# A helical minibinder on a phage tail collar domain

The starting design is an 88-residue helical minibinder that lays its first helix across the target, a Phage Tail Collar Domain from unclassified Hyphomicrobiales. All structures and binding outcomes here come from computation, and none from experiment.

Target sequence: MKPILGTIQIFPFNFAPTGWALCNGMLLSIAQNQPLFSLIGPTYGGNGTTDFALPTLAPLGPEGPSYYIAIHGDYPTR

Starting design: GPSIKEIIDNLIKVLNIQSIVLLRLGAAVAASESLSESEKRRLRKKLRKQARKLIRLMKVMRRLAPEEDQREMIDYYLIFHRNFIKKQ

Computed backbone of the complex, before any changes:
């Protein structure tokens, strides 16, 4: 099932599933992630003009599980 | 590893993020001029389903939360998500 954009889930993997990113505070380009930016903005970091940060959520253990955010998913256009 | 208190604190952060995401997605569905009514209904159903998943998580969190302030915050998010479902 296709996730809703911006959903946070816990996964036990040592890699990010396709369409998900680890919640580790990494910066994403606004130009390439405009829908997600509309949902979370620069709340967790970034300059808010060219980039923004994902939330930082500590993993549940040294090899996971970890928190991931859907960077692709259902989003109403416009 | 992390304590139960620390795990609940992180999950409360997740609830905050998800409440904002759900609220803004609901507003975006309502404001869309390009989506058909059937597409809006489909997305609203998915938003309600996600909110129900978070409510189930919150019930487990409330049972495990060791601190009263954590339980109070979880109760606030329970009310928020229940009301969100009613409004979708």
């Amino acid at each position: 099932m296709k996730p809703i954009l911006g959903t946070i889930q816990i996964f036990p993997f040592n890699f990010a599933p396709t369409g998900w990113a680890l919640c580790n505070g990494m910066l994403l380009s606004i130009a390439q992630n405009q829908p997600l930016f509309s949902l979370i903005g620069p709340t967790y970091g970034g300059n808010g003009t060219t980039d923004f940060a994902l939330p930082t959520l500590a993993p549940l253990g040294p090899e996971g599980p970890s928190y991931y955010i859907a960077i692709h998913g259902d989003y109403p256009t416009r | 590893g992390p304590s139960i208190k620390e795990i609940i604190d992180n999950l409360i952060k997740v609830l905050n993020i998800q409440s904002i995401v759900l609220l803004r997605l609901g507003a975006a569905v309502a404001a869309s001029e390009s989506l058909s009514e059937s597409e809006k209904r489909r997305l609203r159903k998915k938003l309600r389903k996600q909110a129900r998943k978070l409510i189930r998580l919150m019930k487990v969190m409330r049972r495990l939360a060791p601190e009263e302030d954590q339980r109070e915050m979880i109760d606030y998010y329970l009310i928020f998500h229940r009301n969100f479902i009613k409004k979708q």

Helix 1 runs from target Leu60 and Tyr67, across the strand containing Gly6 and Ile8, to Leu39 and Pro76. The following loop meets the target's C-terminal tail, and helix 2 lies against target Ile4 and Asp74. Each round mutates the template, the best design so far, and is compared with it. Residues belong to the binder unless attributed to the target.

## Helix 1 and positions around it

Round 1 puts histidine in place of Val21 and glutamate in place of Lys49, and predicted binding is greatly reduced. Val21 sits against target Gly6 and Leu39, while Lys49, on helix 2, only grazes target Met1. The variant has no reliable placement on the target. A larger, polar ring may fit poorly in the valine's space, though the charge reversal could also contribute.

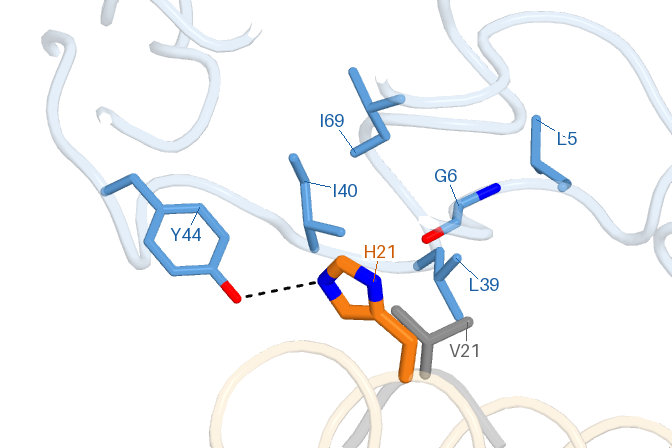
Histidine in place of Val21 near target Gly6, Leu39 and Ile40, with the old side chain gray, the new one orange and target residues blue. Each close-up shows one of several predicted models, with close polar atoms joined by dashes; only those that persist from model to model count as bonds in the text.

With valine in place of Leu23 and alanine in place of Ser32, round 2 comes out far ahead in the prediction. Position 23 has no stable target contact with either side chain. In the loop, Ser32 hydrogen-bonds to the backbone of target Thr77, whereas alanine merely brushes target Pro76, and Ser34 also loses a hydrogen bond to target Thr77. These losses do not explain the gain, which cannot be assigned to either mutation alone. Both enter the template.

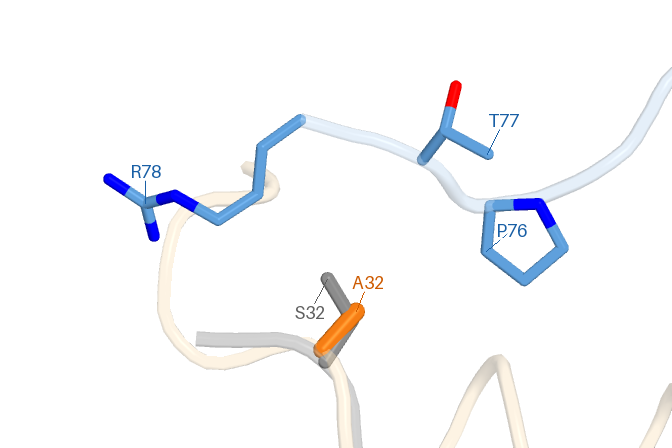
Alanine in place of Ser32, beside target Pro76, Thr77 and Arg78.

Round 3 introduces lysine in place of Tyr77, on helix 3, and predicted binding is improved. Neither side chain makes lasting contact with the target, so any benefit is presumably indirect, perhaps through the binder's fold or surface charge. Lys77 is carried forward.

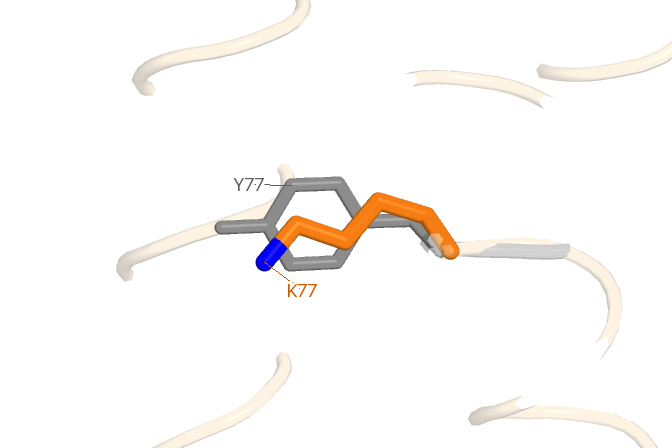
Lysine in place of Tyr77, with no target residue close enough to be drawn.

## Helix 2 and target Asp74

Glutamine in place of Leu43 and tyrosine in place of Lys46 leave round 4 far behind in the prediction. In the template, Leu43 rests on target Asp74 and Pro76. Lys46 forms a salt bridge with target Asp74, hydrogen-bonds to the backbone of target Lys2 and lies along target Ile4. The variant's position is uncertain, but tyrosine lacks the charge for that salt bridge and glutamine makes a nonpolar contact site polar.

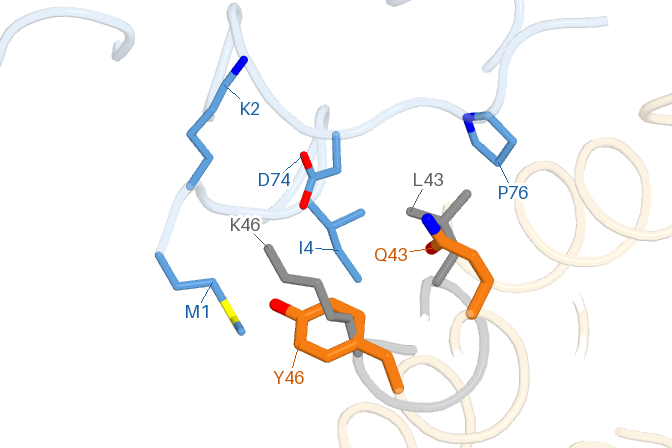
Glutamine in place of Leu43 and tyrosine in place of Lys46, near target Ile4, Asp74 and Pro76.

Round 5 pairs methionine in place of Leu43 with tyrosine in place of Lys46, and predicted binding is sharply reduced. Methionine keeps the contact with target Pro76 but not Asp74. Tyrosine lies on target Met1 and Ile4 without the lysine's salt bridge or hydrogen bond. On helix 1, Ile17 gains contact with target Leu57, while Gln18 loses its bond to target Gly6. The added packing appears to be a poor trade for the polar interactions.

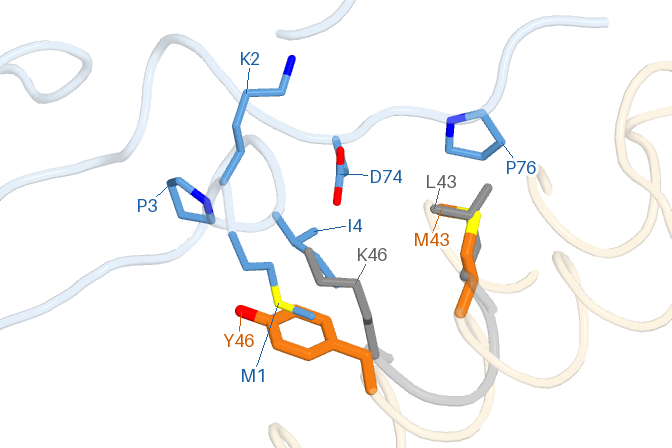
Methionine in place of Leu43 and tyrosine in place of Lys46, near target Met1, Ile4, Asp74 and Pro76.

Round 6, with tyrosine in place of Ala32 and phenylalanine in place of Lys46, comes out far behind in the prediction and yields no dependable complex. Phenylalanine can supply neither the lysine's charge nor its side-chain hydrogen bond. Tyrosine also adds bulk where alanine just reaches target Pro76, so either mutation may be responsible.

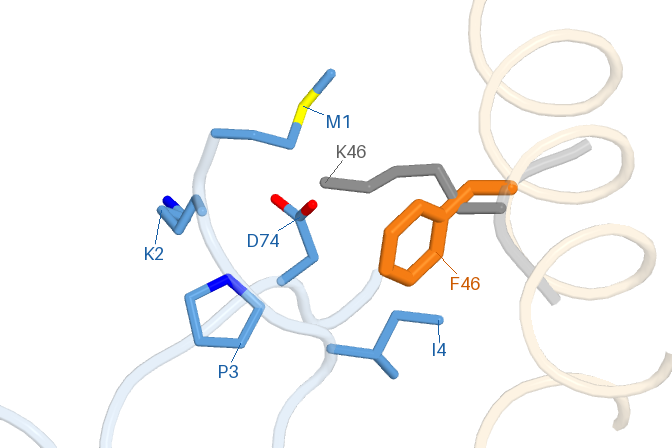
Phenylalanine in place of Lys46, overlaid on the template's pose near target Lys2, Ile4 and Asp74.

## Helix 1 along the target's strand and Leu39

In round 7, phenylalanine in place of Arg24 and glutamine in place of Ala28 greatly reduce predicted binding. Arg24 lies against target Leu39 and hydrogen-bonds to its backbone, and Ala28 fits against target Tyr75 and Pro76. The variant cannot be placed with confidence. Removal of the hydrogen-bond donor and crowding at position 28 are both plausible causes.

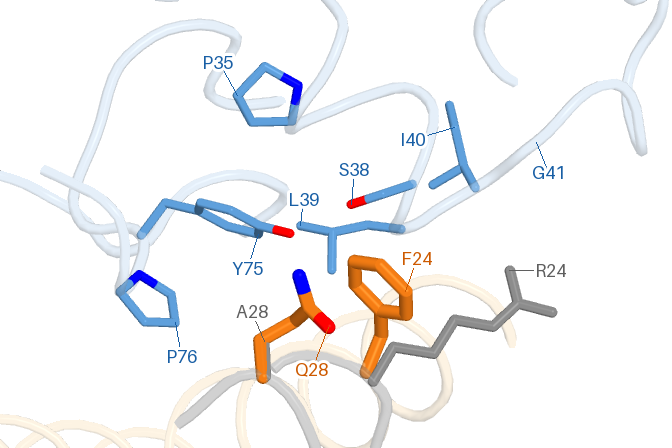
Phenylalanine in place of Arg24 and glutamine in place of Ala28, overlaid on the template's pose near target Leu39, Tyr75 and Pro76.

Leucine in place of Val21, the only mutation in round 8, comes out far behind in the prediction. Leucine still touches target Gly6 and Leu39, but Ala28 loses contact with target Tyr75. Extra length here may push the helix out of its seat. Together with round 1, this suggests that hydrophobicity is not enough and the side chain must also be compact.

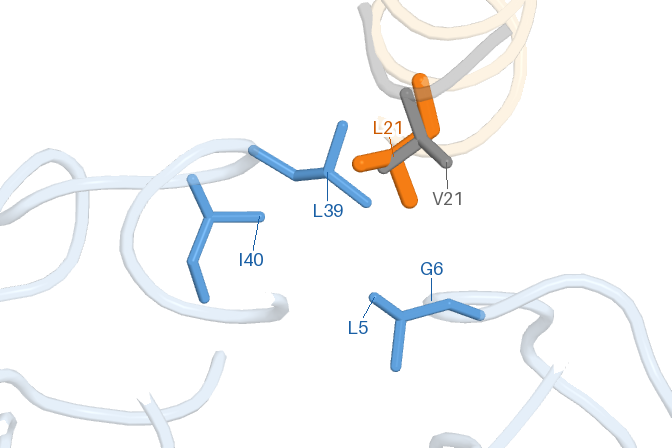
Leucine in place of Val21, beside target Gly6 and Leu39.

Round 9 places proline in place of Gln18, and predicted binding is heavily reduced, with no well-defined complex. Gln18 hydrogen-bonds to the backbone of target Gly6 and Ile8 while lying against target Thr7 and Ile8. Proline cannot reproduce those bonds and is also likely to kink the helix.

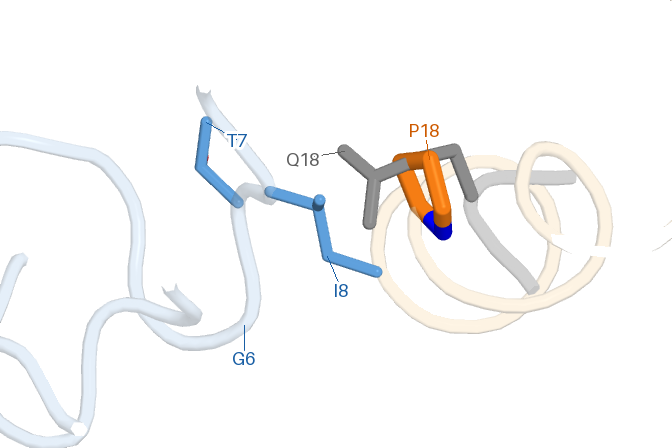
Proline in place of Gln18, overlaid on the template's pose beside target Gly6, Thr7 and Ile8.

With valine in place of Leu25, round 10 comes out ahead in the prediction. Leucine touches target Ile4, Leu39 and Tyr75. Valine keeps Ile4 and Leu39, and Leu43 loses contact with target Pro76. The contacts alone do not explain the gain, although a shorter nonpolar side chain may let the helix settle more comfortably. Val25 joins the template.

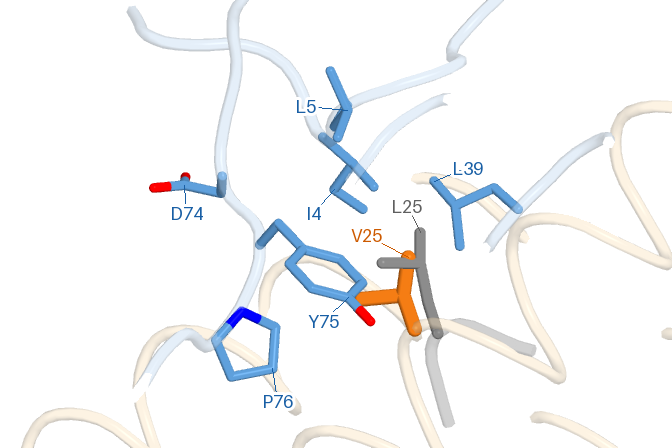
Valine in place of Leu25, among target Ile4, Leu39 and Tyr75.

## The interface edge and the patch around target Ile4 and Leu39

Round 11 tests threonine in place of Ile7, and predicted binding is essentially unchanged. Isoleucine rests on target Leu60, which the smaller, more polar threonine scarcely reaches. This peripheral contact seems to contribute little, and the template retains Ile7.

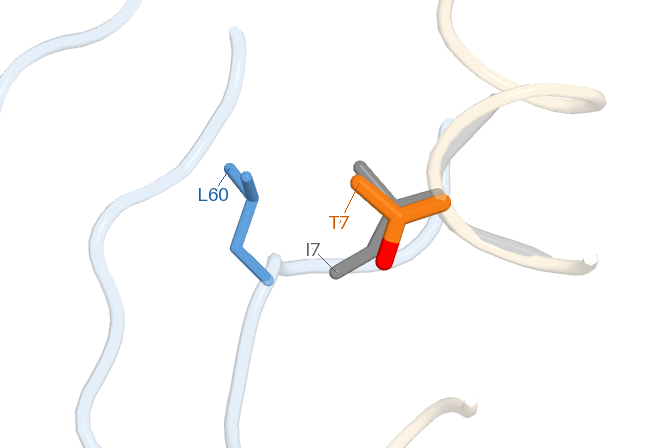
Threonine in place of Ile7, next to target Leu60.

Phenylalanine in place of Lys46 and isoleucine in place of Leu47 put round 12 far behind in the prediction. Both original residues touch target Ile4, and the variant has no trustworthy placement. Loss of the lysine's bonds to target Asp74 and Lys2 is the likelier cause, since every variant with an aromatic residue here fares similarly. However, each of them also carries a second mutation.

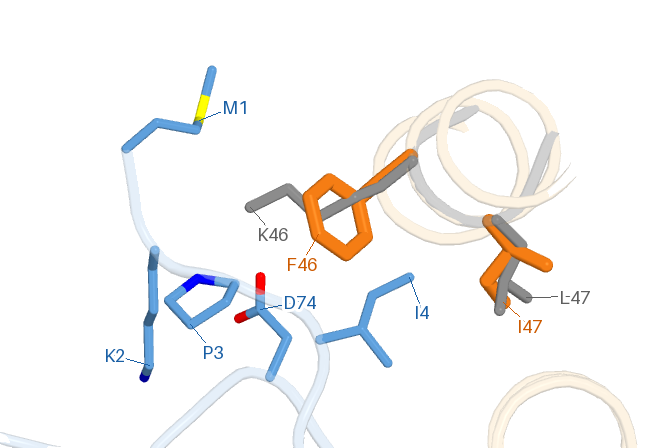
Phenylalanine in place of Lys46 and isoleucine in place of Leu47, overlaid on the template's pose near target Lys2, Ile4 and Asp74.

Round 13 uses tryptophan in place of Arg24, and predicted binding is greatly reduced, with the binder's position unresolved. As in round 7, a rigid ring replaces a flexible chain that both covers target Leu39 and bonds to its backbone. Tryptophan has a hydrogen-bond donor, but probably cannot present it with arginine's reach and geometry.

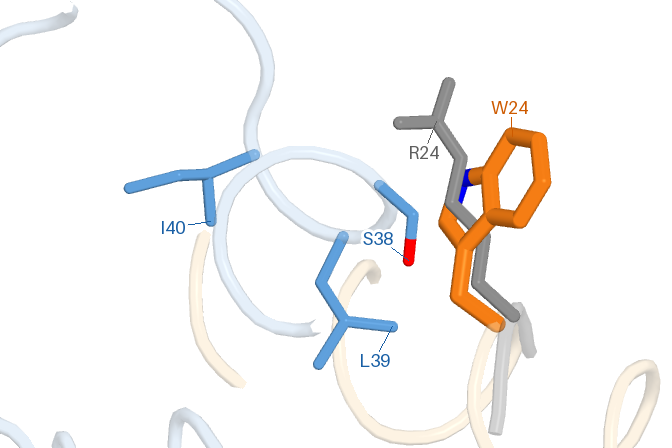
Tryptophan in place of Arg24, overlaid on the template's pose beside target Ser38, Leu39 and Ile40.

Round 14 combines glutamine in place of Val25 with arginine in place of Leu43 and comes out behind in the prediction. Glutamine preserves the contacts with target Ile4 and Leu39 and adds hydrogen bonds to the backbone of target Leu5 and Asp74. Arginine only skims target Asp74, Tyr75 and Pro76, where leucine sits firmly on Asp74. The template's salt bridge from Arg42 to target Asp74 also disappears. The new bonds may not repay these losses and the cost of burying a polar group.

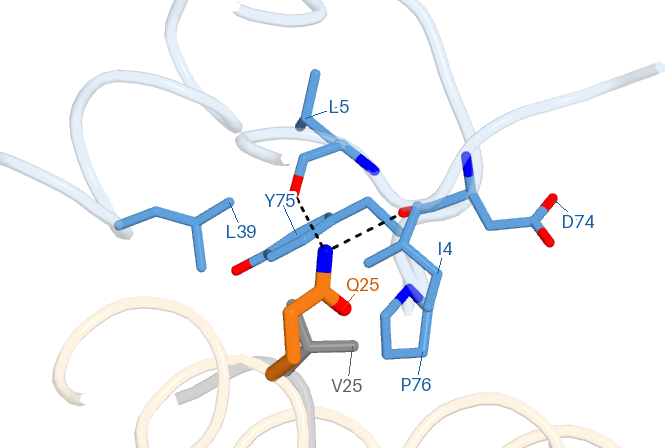
Glutamine in place of Val25, near target Ile4, Leu5, Leu39 and Asp74.

With isoleucine in place of Ala28 in round 15, predicted binding is reduced. Both side chains touch target Tyr75 and Pro76. Val25 and Leu43 gain contact with target Pro76, and Ser34 with target Arg78, so lost contacts do not account for the result. Alanine's small size and strong helix preference may simply suit this site better.

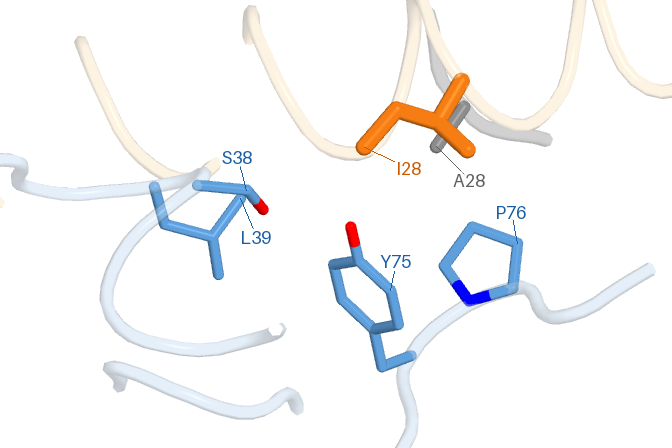
Isoleucine in place of Ala28, beside target Tyr75 and Pro76.

Arginine in place of Leu22 leaves round 16 far behind in the prediction. Leucine lightly touches target Ile4, and arginine makes no persistent target contact. So small a change in contacts explains little, and the charge may instead disturb the binder's own packing.

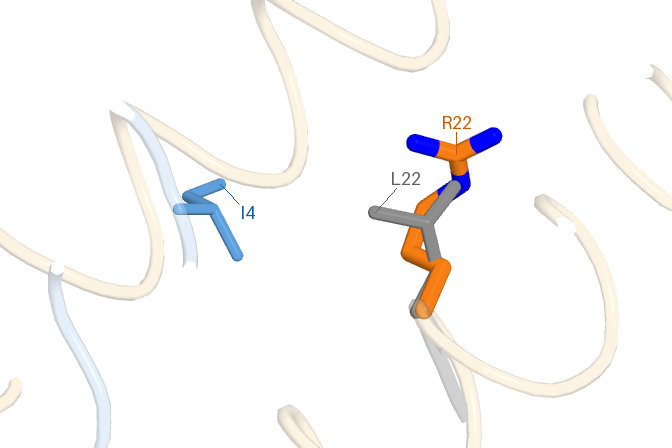
Arginine in place of Leu22, near target Ile4.

## The resulting interface

The best design is the template from round 10, with valine in place of Leu23, alanine in place of Ser32, lysine in place of Tyr77 and valine in place of Leu25. It comes out far ahead of the start in the prediction, and its interface is modelled with confidence.

Final design: GPSIKEIIDNLIKVLNIQSIVLVRVGAAVAAAESLSESEKRRLRKKLRKQARKLIRLMKVMRRLAPEEDQREMIDYKLIFHRNFIKKQ

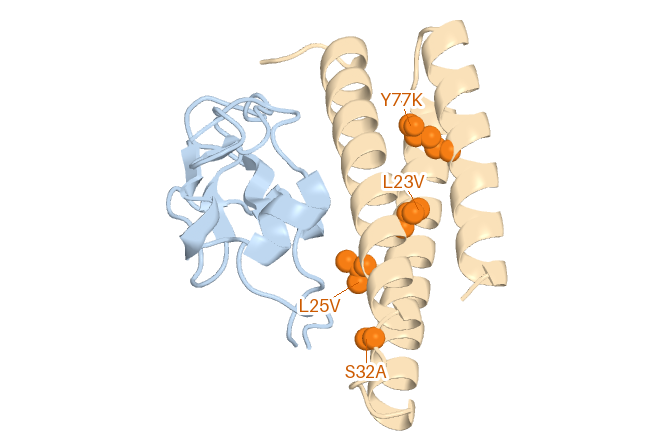
The whole final complex, with the target pale blue, the binder pale orange and side chains that differ from the start as orange spheres.

The predictions favor a helix with compact nonpolar residues facing the target: Val21 against target Gly6 and Leu39, Val25 against target Ile4 and Leu39, and Ala28 against target Tyr75 and Pro76. Val14 and Ile17 extend this surface over target Ile8, although neither is varied here. Polar side chains are favored where they reach specific partners, with Gln18 bonding to the target's strand backbone and Arg24 to the backbone of target Leu39. On helix 2, Lys46 and Arg42 offer positive charge to target Asp74, beside a nonpolar Leu43.

The predictions disfavor added bulk at positions 21 and 28, proline at 18, arginine at 22, and aromatic rings at 24 and probably 46. Additional contacts do not by themselves improve predicted binding, and positions away from the target, such as 77, can still affect it.